Mutating a minibinder against cyclopropane-fatty-acyl-phospholipid synthase

Our target is cyclopropane-fatty-acyl-phospholipid synthase from Streptomyces laurentii, or possibly one domain of it.

Here is the target sequence: MARIEDGKAYGYGKLHAAFRMMEALAVGKGELAEPSPRKATINQPRREVVALLRDTSEYILLAREKGGDRAKAAAQLYAEIAELIAPEPMYAKNPTADEKAAFEQGYEDQMARYRDRWGGLASV

And here is the starting binder: DEEEEREFRLYREFMRLLQDYLFNGVSKEEFEEQVREFLRENTSDKDGEIADFFIEVYEFIMKRQ

Predicted complex (target, then binder):
Amino acid sequence: MARIEDGKAYGYGKLHAAFRMMEALAVGKGELAEPSPRKATINQPRREVVALLRDTSEYILLAREKGGDRAKAAAQLYAEIAELIAPEPMYAKNPTADEKAAFEQGYEDQMARYRDRWGGLASV
Amino acid sequence: DEEEEREFRLYREFMRLLQDYLFNGVSKEEFEEQVREFLRENTSDKDGEIADFFIEVYEFIMKRQ
Repeated sequence: MARIEDGKAYGYGKLHAAFRMMEALAVGKGELAEPSPRKATINQPRREVVALLRDTSEYILLAREKGGDRAKAAAQLYAEIAELIAPEPMYAKNPTADEKAAFEQGYEDQMARYRDRWGGLASV
Repeated sequence: DEEEEREFRLYREFMRLLQDYLFNGVSKEEFEEQVREFLRENTSDKDGEIADFFIEVYEFIMKRQ
């Protein structure tokens, strides 16, 4: 029952990390505005996905314009974001404590993978 | 919810069109046609907000090309 919904929140955490990583690729070694997900993002996941998709259109162009390894990483990451936007991995709003924990674990797990893959290209 | 699933499917499909243009060699003219066809086939008068989102992203991308 609640465990299946926790899995959905985990997937959304991974998705949020992917959006964050696209911003990091656009900025490069500069400072990101926020190093971790905001409370509003956790509480209103579906609304925030739309906002992040809008932001990502700008970031992907910036990363692509840099060329080289950043452009290649951005292309791969964009394909991953499309796969992470699945119809079932999100809770509606106002997560339970278990859902918040699952979101945070998904975010940290995925961000660790991005640091391993692309940590030399951006400040993550 | 079936409407939520539909909307996220549309986001994925639009992202695929953009990916093809940005990274997979689809021409500007072909991309424009694909976006117009996508909007015609997948949005209606009741889809104003989501259609406006796709148009906004499309225009942002094309302005910088």

Nobody has measured binding here; every structure and outcome is a computed prediction.

Round 1 makes four mutations in the binder: E7R, L22Y, F23W and Q65L. L22 and F23, on helix 1, rest against the target's I60 and R64, while E7 and Q65 only graze the target. The result is far inferior by the score, so we keep the starting design. The model cannot place this binder with confidence. Perhaps the larger rings don't fit, though any of the four mutations could be responsible.

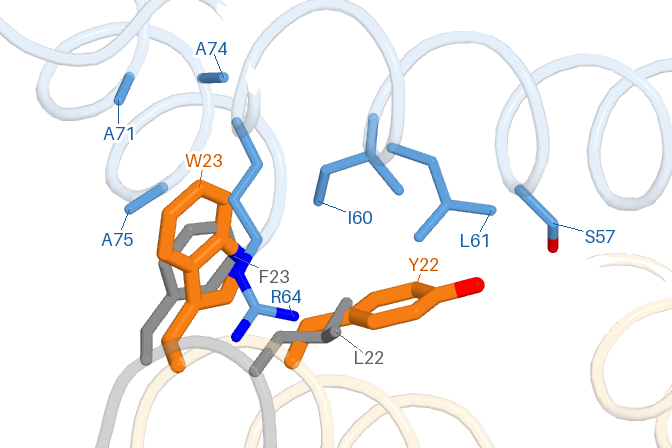
Binder mutations F23W and L22Y, with old side chains in gray and new ones in orange, near target residues including I60, R64 and A75 in blue. Each close-up shows one of several predicted models, with close polar atoms joined by dashes; a bond that most other predictions lack is treated as absent in the text.

Round 2 tries I61V and Q65M at the binder's C-terminal end. I61 touches the target's L61, which Q65 only brushes. Predicted binding is about the same, and we carry neither forward. V61 still reaches that leucine and M65 stays peripheral, suggesting some tolerance here.

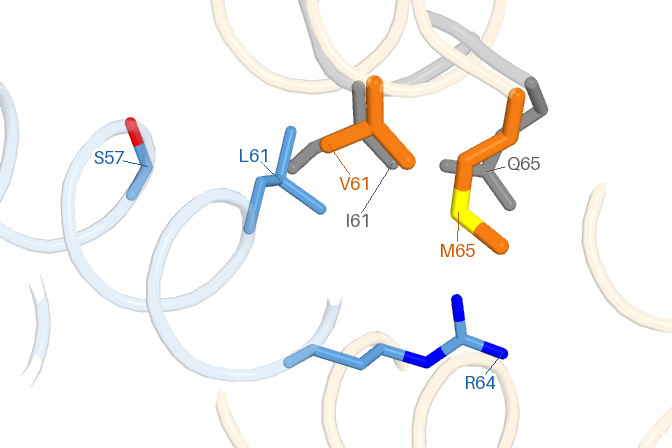
Binder mutations I61V and Q65M beside target S57, L61 and R64.

Round 3 is M15V alone, on helix 1, where methionine lies against the target's L53, Y78, I81, A82 and I85. This is predicted to improve binding and becomes the best design so far. Valine keeps only Y78 and A82, but the binder's E7 and R16 gain salt bridges to target R46 and E83, and its F23 reaches target A74. A shorter side chain may let the whole helix settle more comfortably.

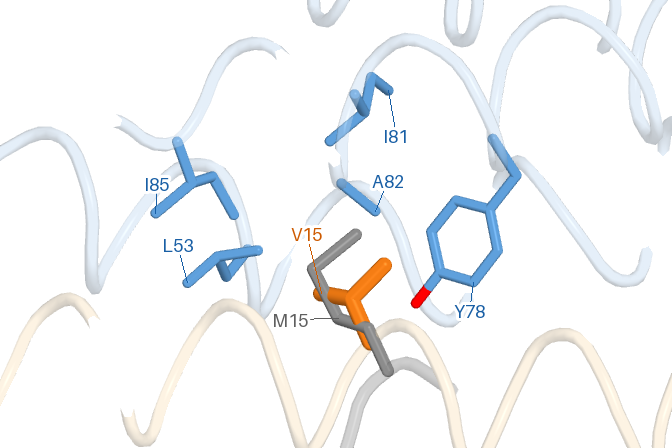
Binder mutation M15V among target L53, Y78, I81, A82 and I85.

Round 4 combines D1E, E4D, V15L and R64H. On the target, D1 skims P89, E4 touches R46, P89 and M90, V15 meets Y78 and A82, and the binder's R64 leans on L61. By the model, this version is much less likely to bind, and we drop it. L15 reaches target L53, as methionine did, and the salt bridge from binder E7 disappears. Extra bulk may undo the valine's benefit, though the other mutations could contribute.

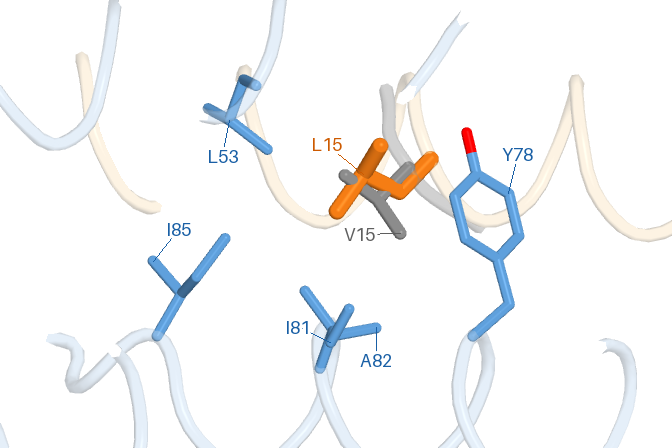
Binder mutation V15L with target L53, Y78 and A82 nearby.

Round 5 pairs V15W with R64I, replacing the valine against target Y78 and A82 and the arginine against target L61. The pair is predicted to impair binding severely and is discarded. No reliable arrangement of the complex emerges. Crowding by tryptophan is plausible, but we can't separate it from R64I.

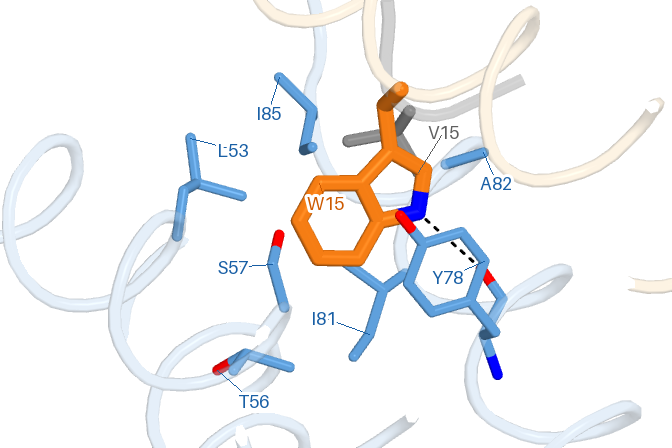
Binder mutation V15W among target residues including L53, Y78, I81 and A82.

Round 6 brings F8G, R9K, L22M and F23Y, all on helix 1. F8 touches target R46 and M90, R9 touches target P87, and L22 and F23 share target I60 and R64. By the score this is far inferior, so nothing carries over. The binder's placement becomes uncertain. Glycine both removes a large contact surface and tends to destabilize helices, making it one suspect among several.

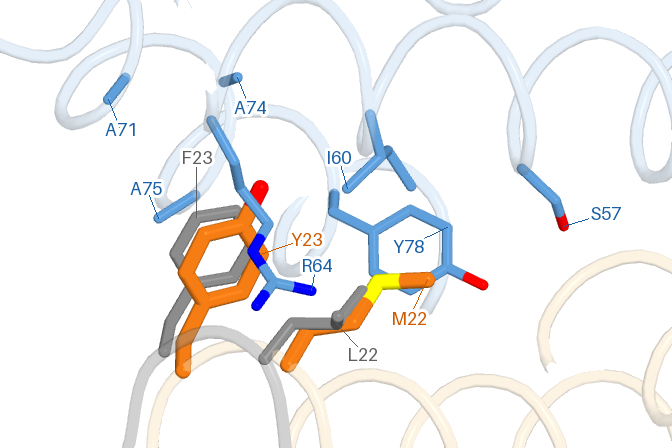
Binder mutations F23Y and L22M near target I60, R64, A74 and A75.

In round 7 we have E41K and V57I. E41, on helix 2, has no stable contact with the target, and V57, on helix 3, just grazes target S57. The model finds this binder more likely to bind, and we keep both mutations. I57 now rests against target R54 and S57, while K41 stays out of contact. The added carbon probably fills a small gap, although an indirect effect of the charge reversal remains possible.

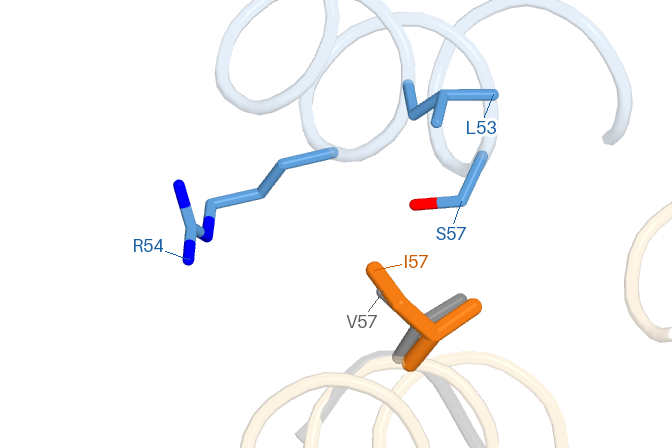
Binder mutation V57I beside target L53, R54 and S57.

Round 8 introduces E5A, L18N, Q19N and Q65V. Across the interface, E5 touches E88 and P89, L18 and Q19 touch Y78, Q19 also hydrogen-bonds to the A75 backbone, and Q65 hydrogen-bonds to the target's R64. The combination is superior by the score and becomes the best design so far. N18 adds a hydrogen bond to target Y78, N19 keeps the backbone bond, A5 keeps its neighbors, and V65 settles against target L61. Small amides may suit the tyrosine's polar hydroxyl, but no single mutation can take the credit.

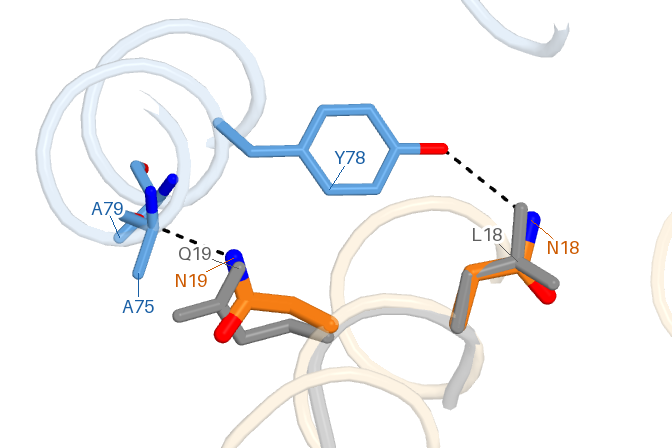
Binder mutations Q19N and L18N with target A75, Y78 and A79.

Round 9 tests A5P, early in helix 1, where alanine sits against E88 and P89 in a target loop. It is predicted to impair binding, so alanine stays. Proline makes only glancing contact with the loop, and binder R9 loses target P87. Its rigid ring may distort the start of the helix.

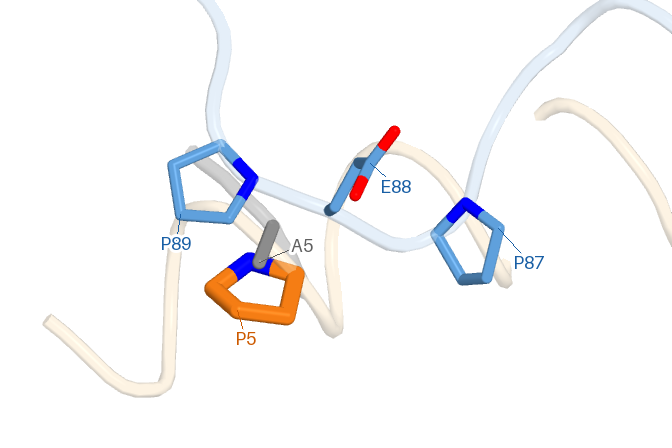
Binder mutation A5P next to target P87, E88 and P89.

Round 10 makes N19M and L22D. N19 engages target A75 and Y78, while L22 lies across target I60, L61 and R64. This design is much less likely to bind, by the model, and we set it aside. D22 gains a salt bridge to target R64 but loses L61, and the hydrogen bonds from binder positions 18 and 19 vanish. Apparently a new charge pair cannot repay the lost nonpolar contact and hydrogen bonding.

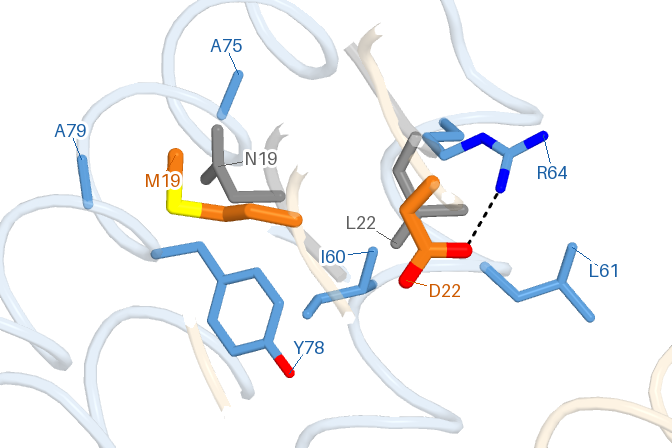
Binder mutations L22D and N19M near target I60, L61, R64, A75 and Y78.

For round 11, the mutations are F23Y and F53N. F23 nestles among target I60, R64, A74 and A75, and F53, on helix 3, covers target V50, L53 and R54. Together they are predicted to impair binding greatly, so both phenylalanines remain. Y23 loses target R64 and A74, while N53 hydrogen-bonds to target R54 but gives up L53. Both mutations add polarity to largely nonpolar patches, and either could explain the loss.

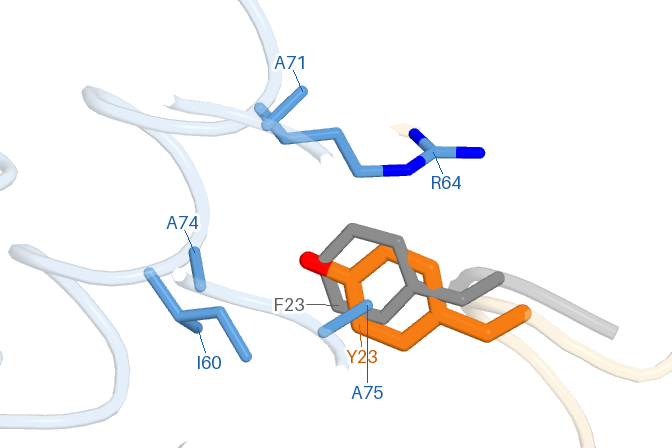
Binder mutation F23Y among target I60, R64, A71, A74 and A75.

Round 12 is simply F8I. At this stage the ring touches the target's Y12, R46, V49 and I85. The mutant is inferior by the score, and F8 stays. Isoleucine keeps target I85 but trades the rest for P87 and P89. A short, branched side chain seems unable to span the distance between the target's loop and its helix.

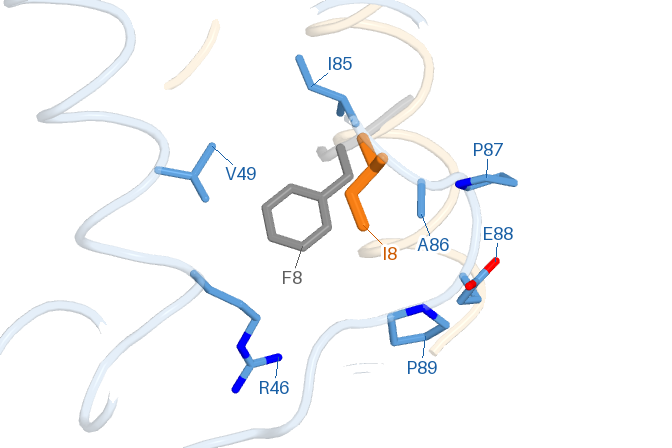
Binder mutation F8I with target residues including R46, V49, I85 and P89.

Round 13 applies E4A and E7L. Both glutamates meet the target's R46, E7 through a salt bridge. By the model, binding becomes far less likely, and we keep neither mutation. A4 still touches the arginine, but the salt bridge is gone, L7 merely brushes target L53, and binder F8 loses the arginine too. Negative charge probably helps hold this end of the helix in position.

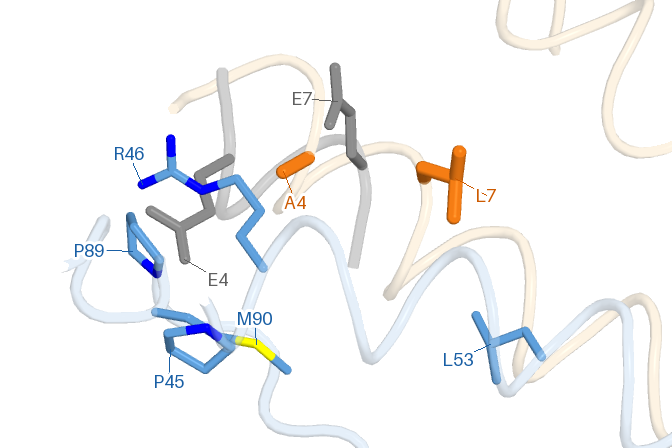
Binder mutations E4A and E7L near target R46, L53, P89 and M90.

Round 14 combines F8M, V15A, N19L and F60I. On the target side, F8's neighbors include R46 and V49, V15 meets Y78 and A82, N19 bonds to A75, and F60 covers S57, E58 and L61. The set is predicted to impair binding and is dropped. M8 lies against target I85 and M90, A15 keeps its partners, L19 loses the hydrogen bond, and I60 hardly reaches the target. Those losses at 19 and 60 are plausible causes, though neither is isolated.

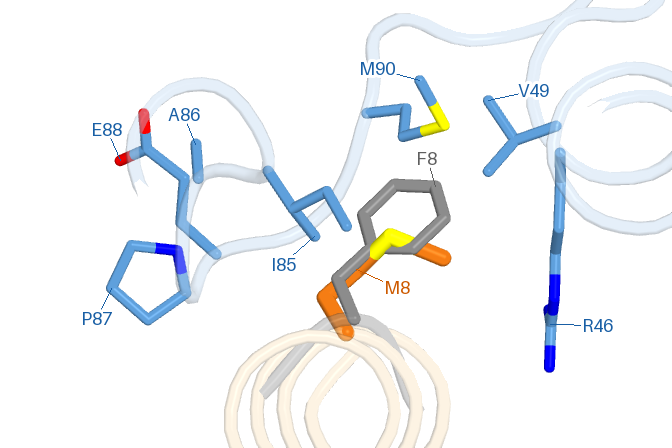
Binder mutation F8M near target R46, V49, I85 and M90.

Round 15 gives us E2L, R9A, T43L and F54I. Of the old residues, only R9 has a steady target contact, with P87. This design is superior by the score, so all four go forward. A9 only skims the proline, the other three remain off the interface, and binder Y11 and R12 lose some contacts. The contacts don't explain this gain.

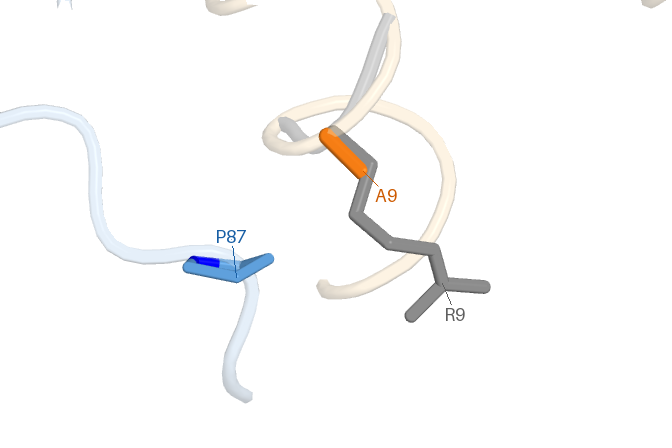
Binder mutation R9A beside target P87.

Round 16 tries N19Q and E56K. N19 hydrogen-bonds to the backbone of target A75, and E56, on helix 3, forms a salt bridge with target R54. The model rates the result less likely to bind, and we leave it behind. Q19 preserves the hydrogen bond, but K56 makes no lasting contact, and neighboring I57 loses target R54 and S57. Placing a positive charge opposite an arginine is the likelier culprit.

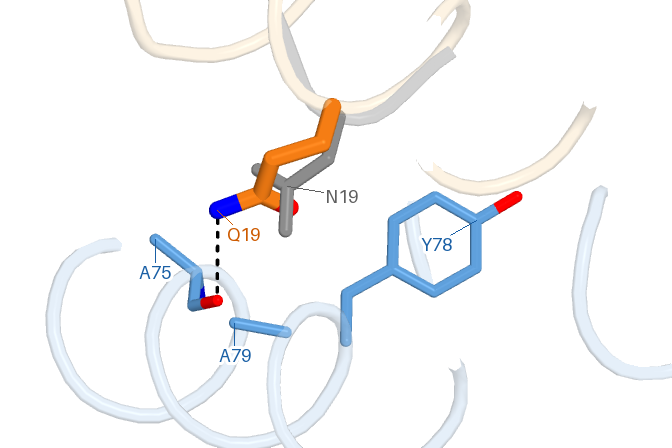
Binder mutation N19Q with target A75, Y78 and A79.

Round 17 pairs F8M with N19H. F8 now touches target P45, R46, V49 and I85, and N19 still meets target A75 and Y78. The score is essentially level, so the best design so far stands. M8 again lies against target I85 and M90, while H19 keeps the backbone hydrogen bond and adds target A79. A long, flexible, nonpolar side chain may be an adequate substitute at position 8, at least alongside this histidine.

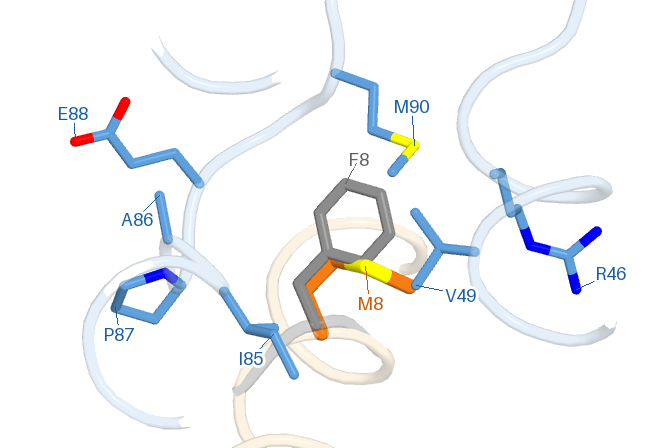
Binder mutation F8M among target residues including R46, V49, I85 and M90.

Round 18 is F23L alone, at the ring that contacts target I60, R64, A74 and A75. It is predicted to impair binding sharply, and we retain phenylalanine. Leucine reaches only target A75, and binder N19 loses its hydrogen bond to that residue. Being nonpolar is apparently not enough here; the ring's size and shape seem to matter.

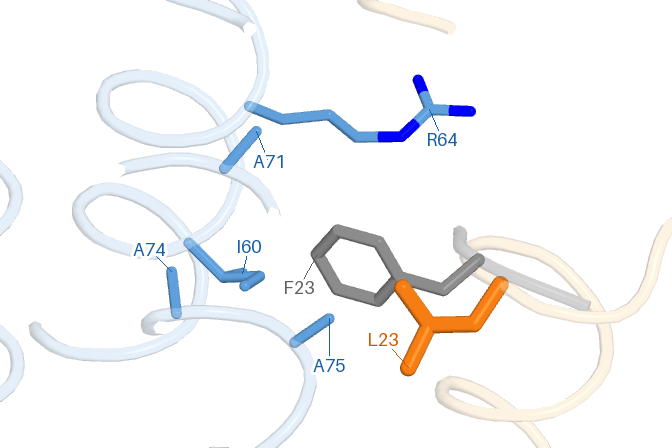
Binder mutation F23L near target I60, R64, A74 and A75.

Round 19 makes F8T and I57A. F8 spans target P45, R46, V49 and I85, while I57 rests on target R54 and S57. The result is far inferior by the score and is not kept. T8 touches only target I85 and A86, and A57 scarcely reaches target S57. Shrinking both side chains probably leaves gaps that a new salt bridge, from binder E4 to target R46, cannot offset.

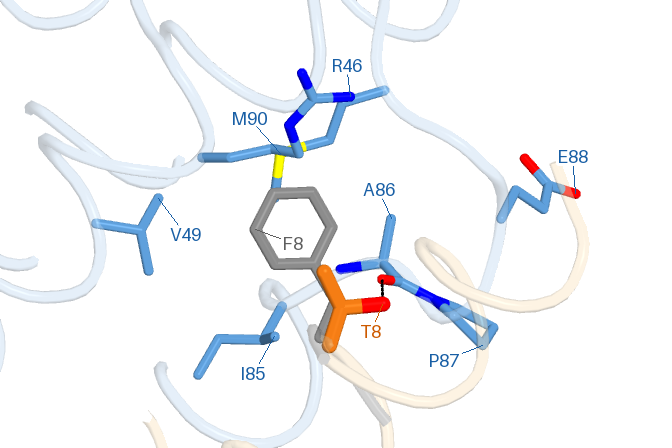
Binder mutation F8T with target R46, V49, I85 and A86 nearby.

So the best design overall comes from round 15, carrying E2L, E5A, R9A, M15V, L18N, Q19N, E41K, T43L, F54I, V57I and Q65V. It is far superior to the starting binder by the score, and its interface is predicted with confidence.

Here is its sequence: DLEEAREFALYREFVRLNNDYLFNGVSKEEFEEQVREFLRKNLSDKDGEIADFIIEIYEFIMKRV

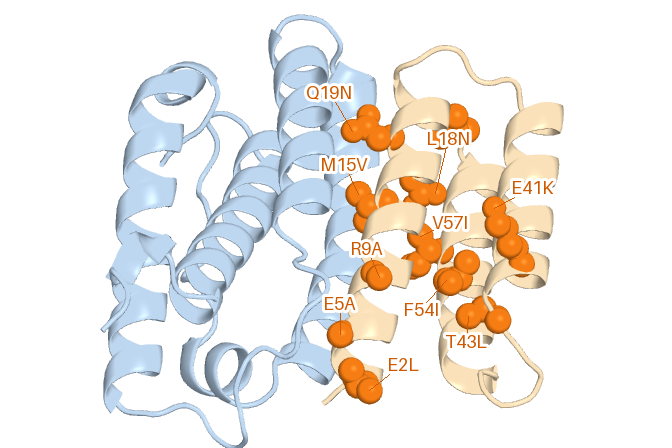
The whole final complex, with the target in pale blue, the binder in pale orange, and side chains that differ from the start as orange spheres.

What does this target want from a binder? The predictions favor a largely nonpolar face on helices 1 and 3, edged with matching charges. Single mutations give the clearest lessons: phenylalanine over leucine at binder position 23, compact valine over methionine at 15, and phenylalanine over isoleucine at 8, where methionine may also serve.

The evidence from combined mutations is softer. It favors keeping the binder's L22, F53, I57 and F60 against the target helix running from V50 to R64, with hydrogen-bonding side chains at 18 and 19 for target Y78 and the A75 backbone. It also favors glutamates at 4 and 7 facing target R46, and at 56 facing target R54.

The predictions argue against proline at binder position 5 and, less directly, against bulk at 15, small side chains at 8 or 57, polar replacements at 22, 23 or 53, and removing the negative charges opposite those two target arginines.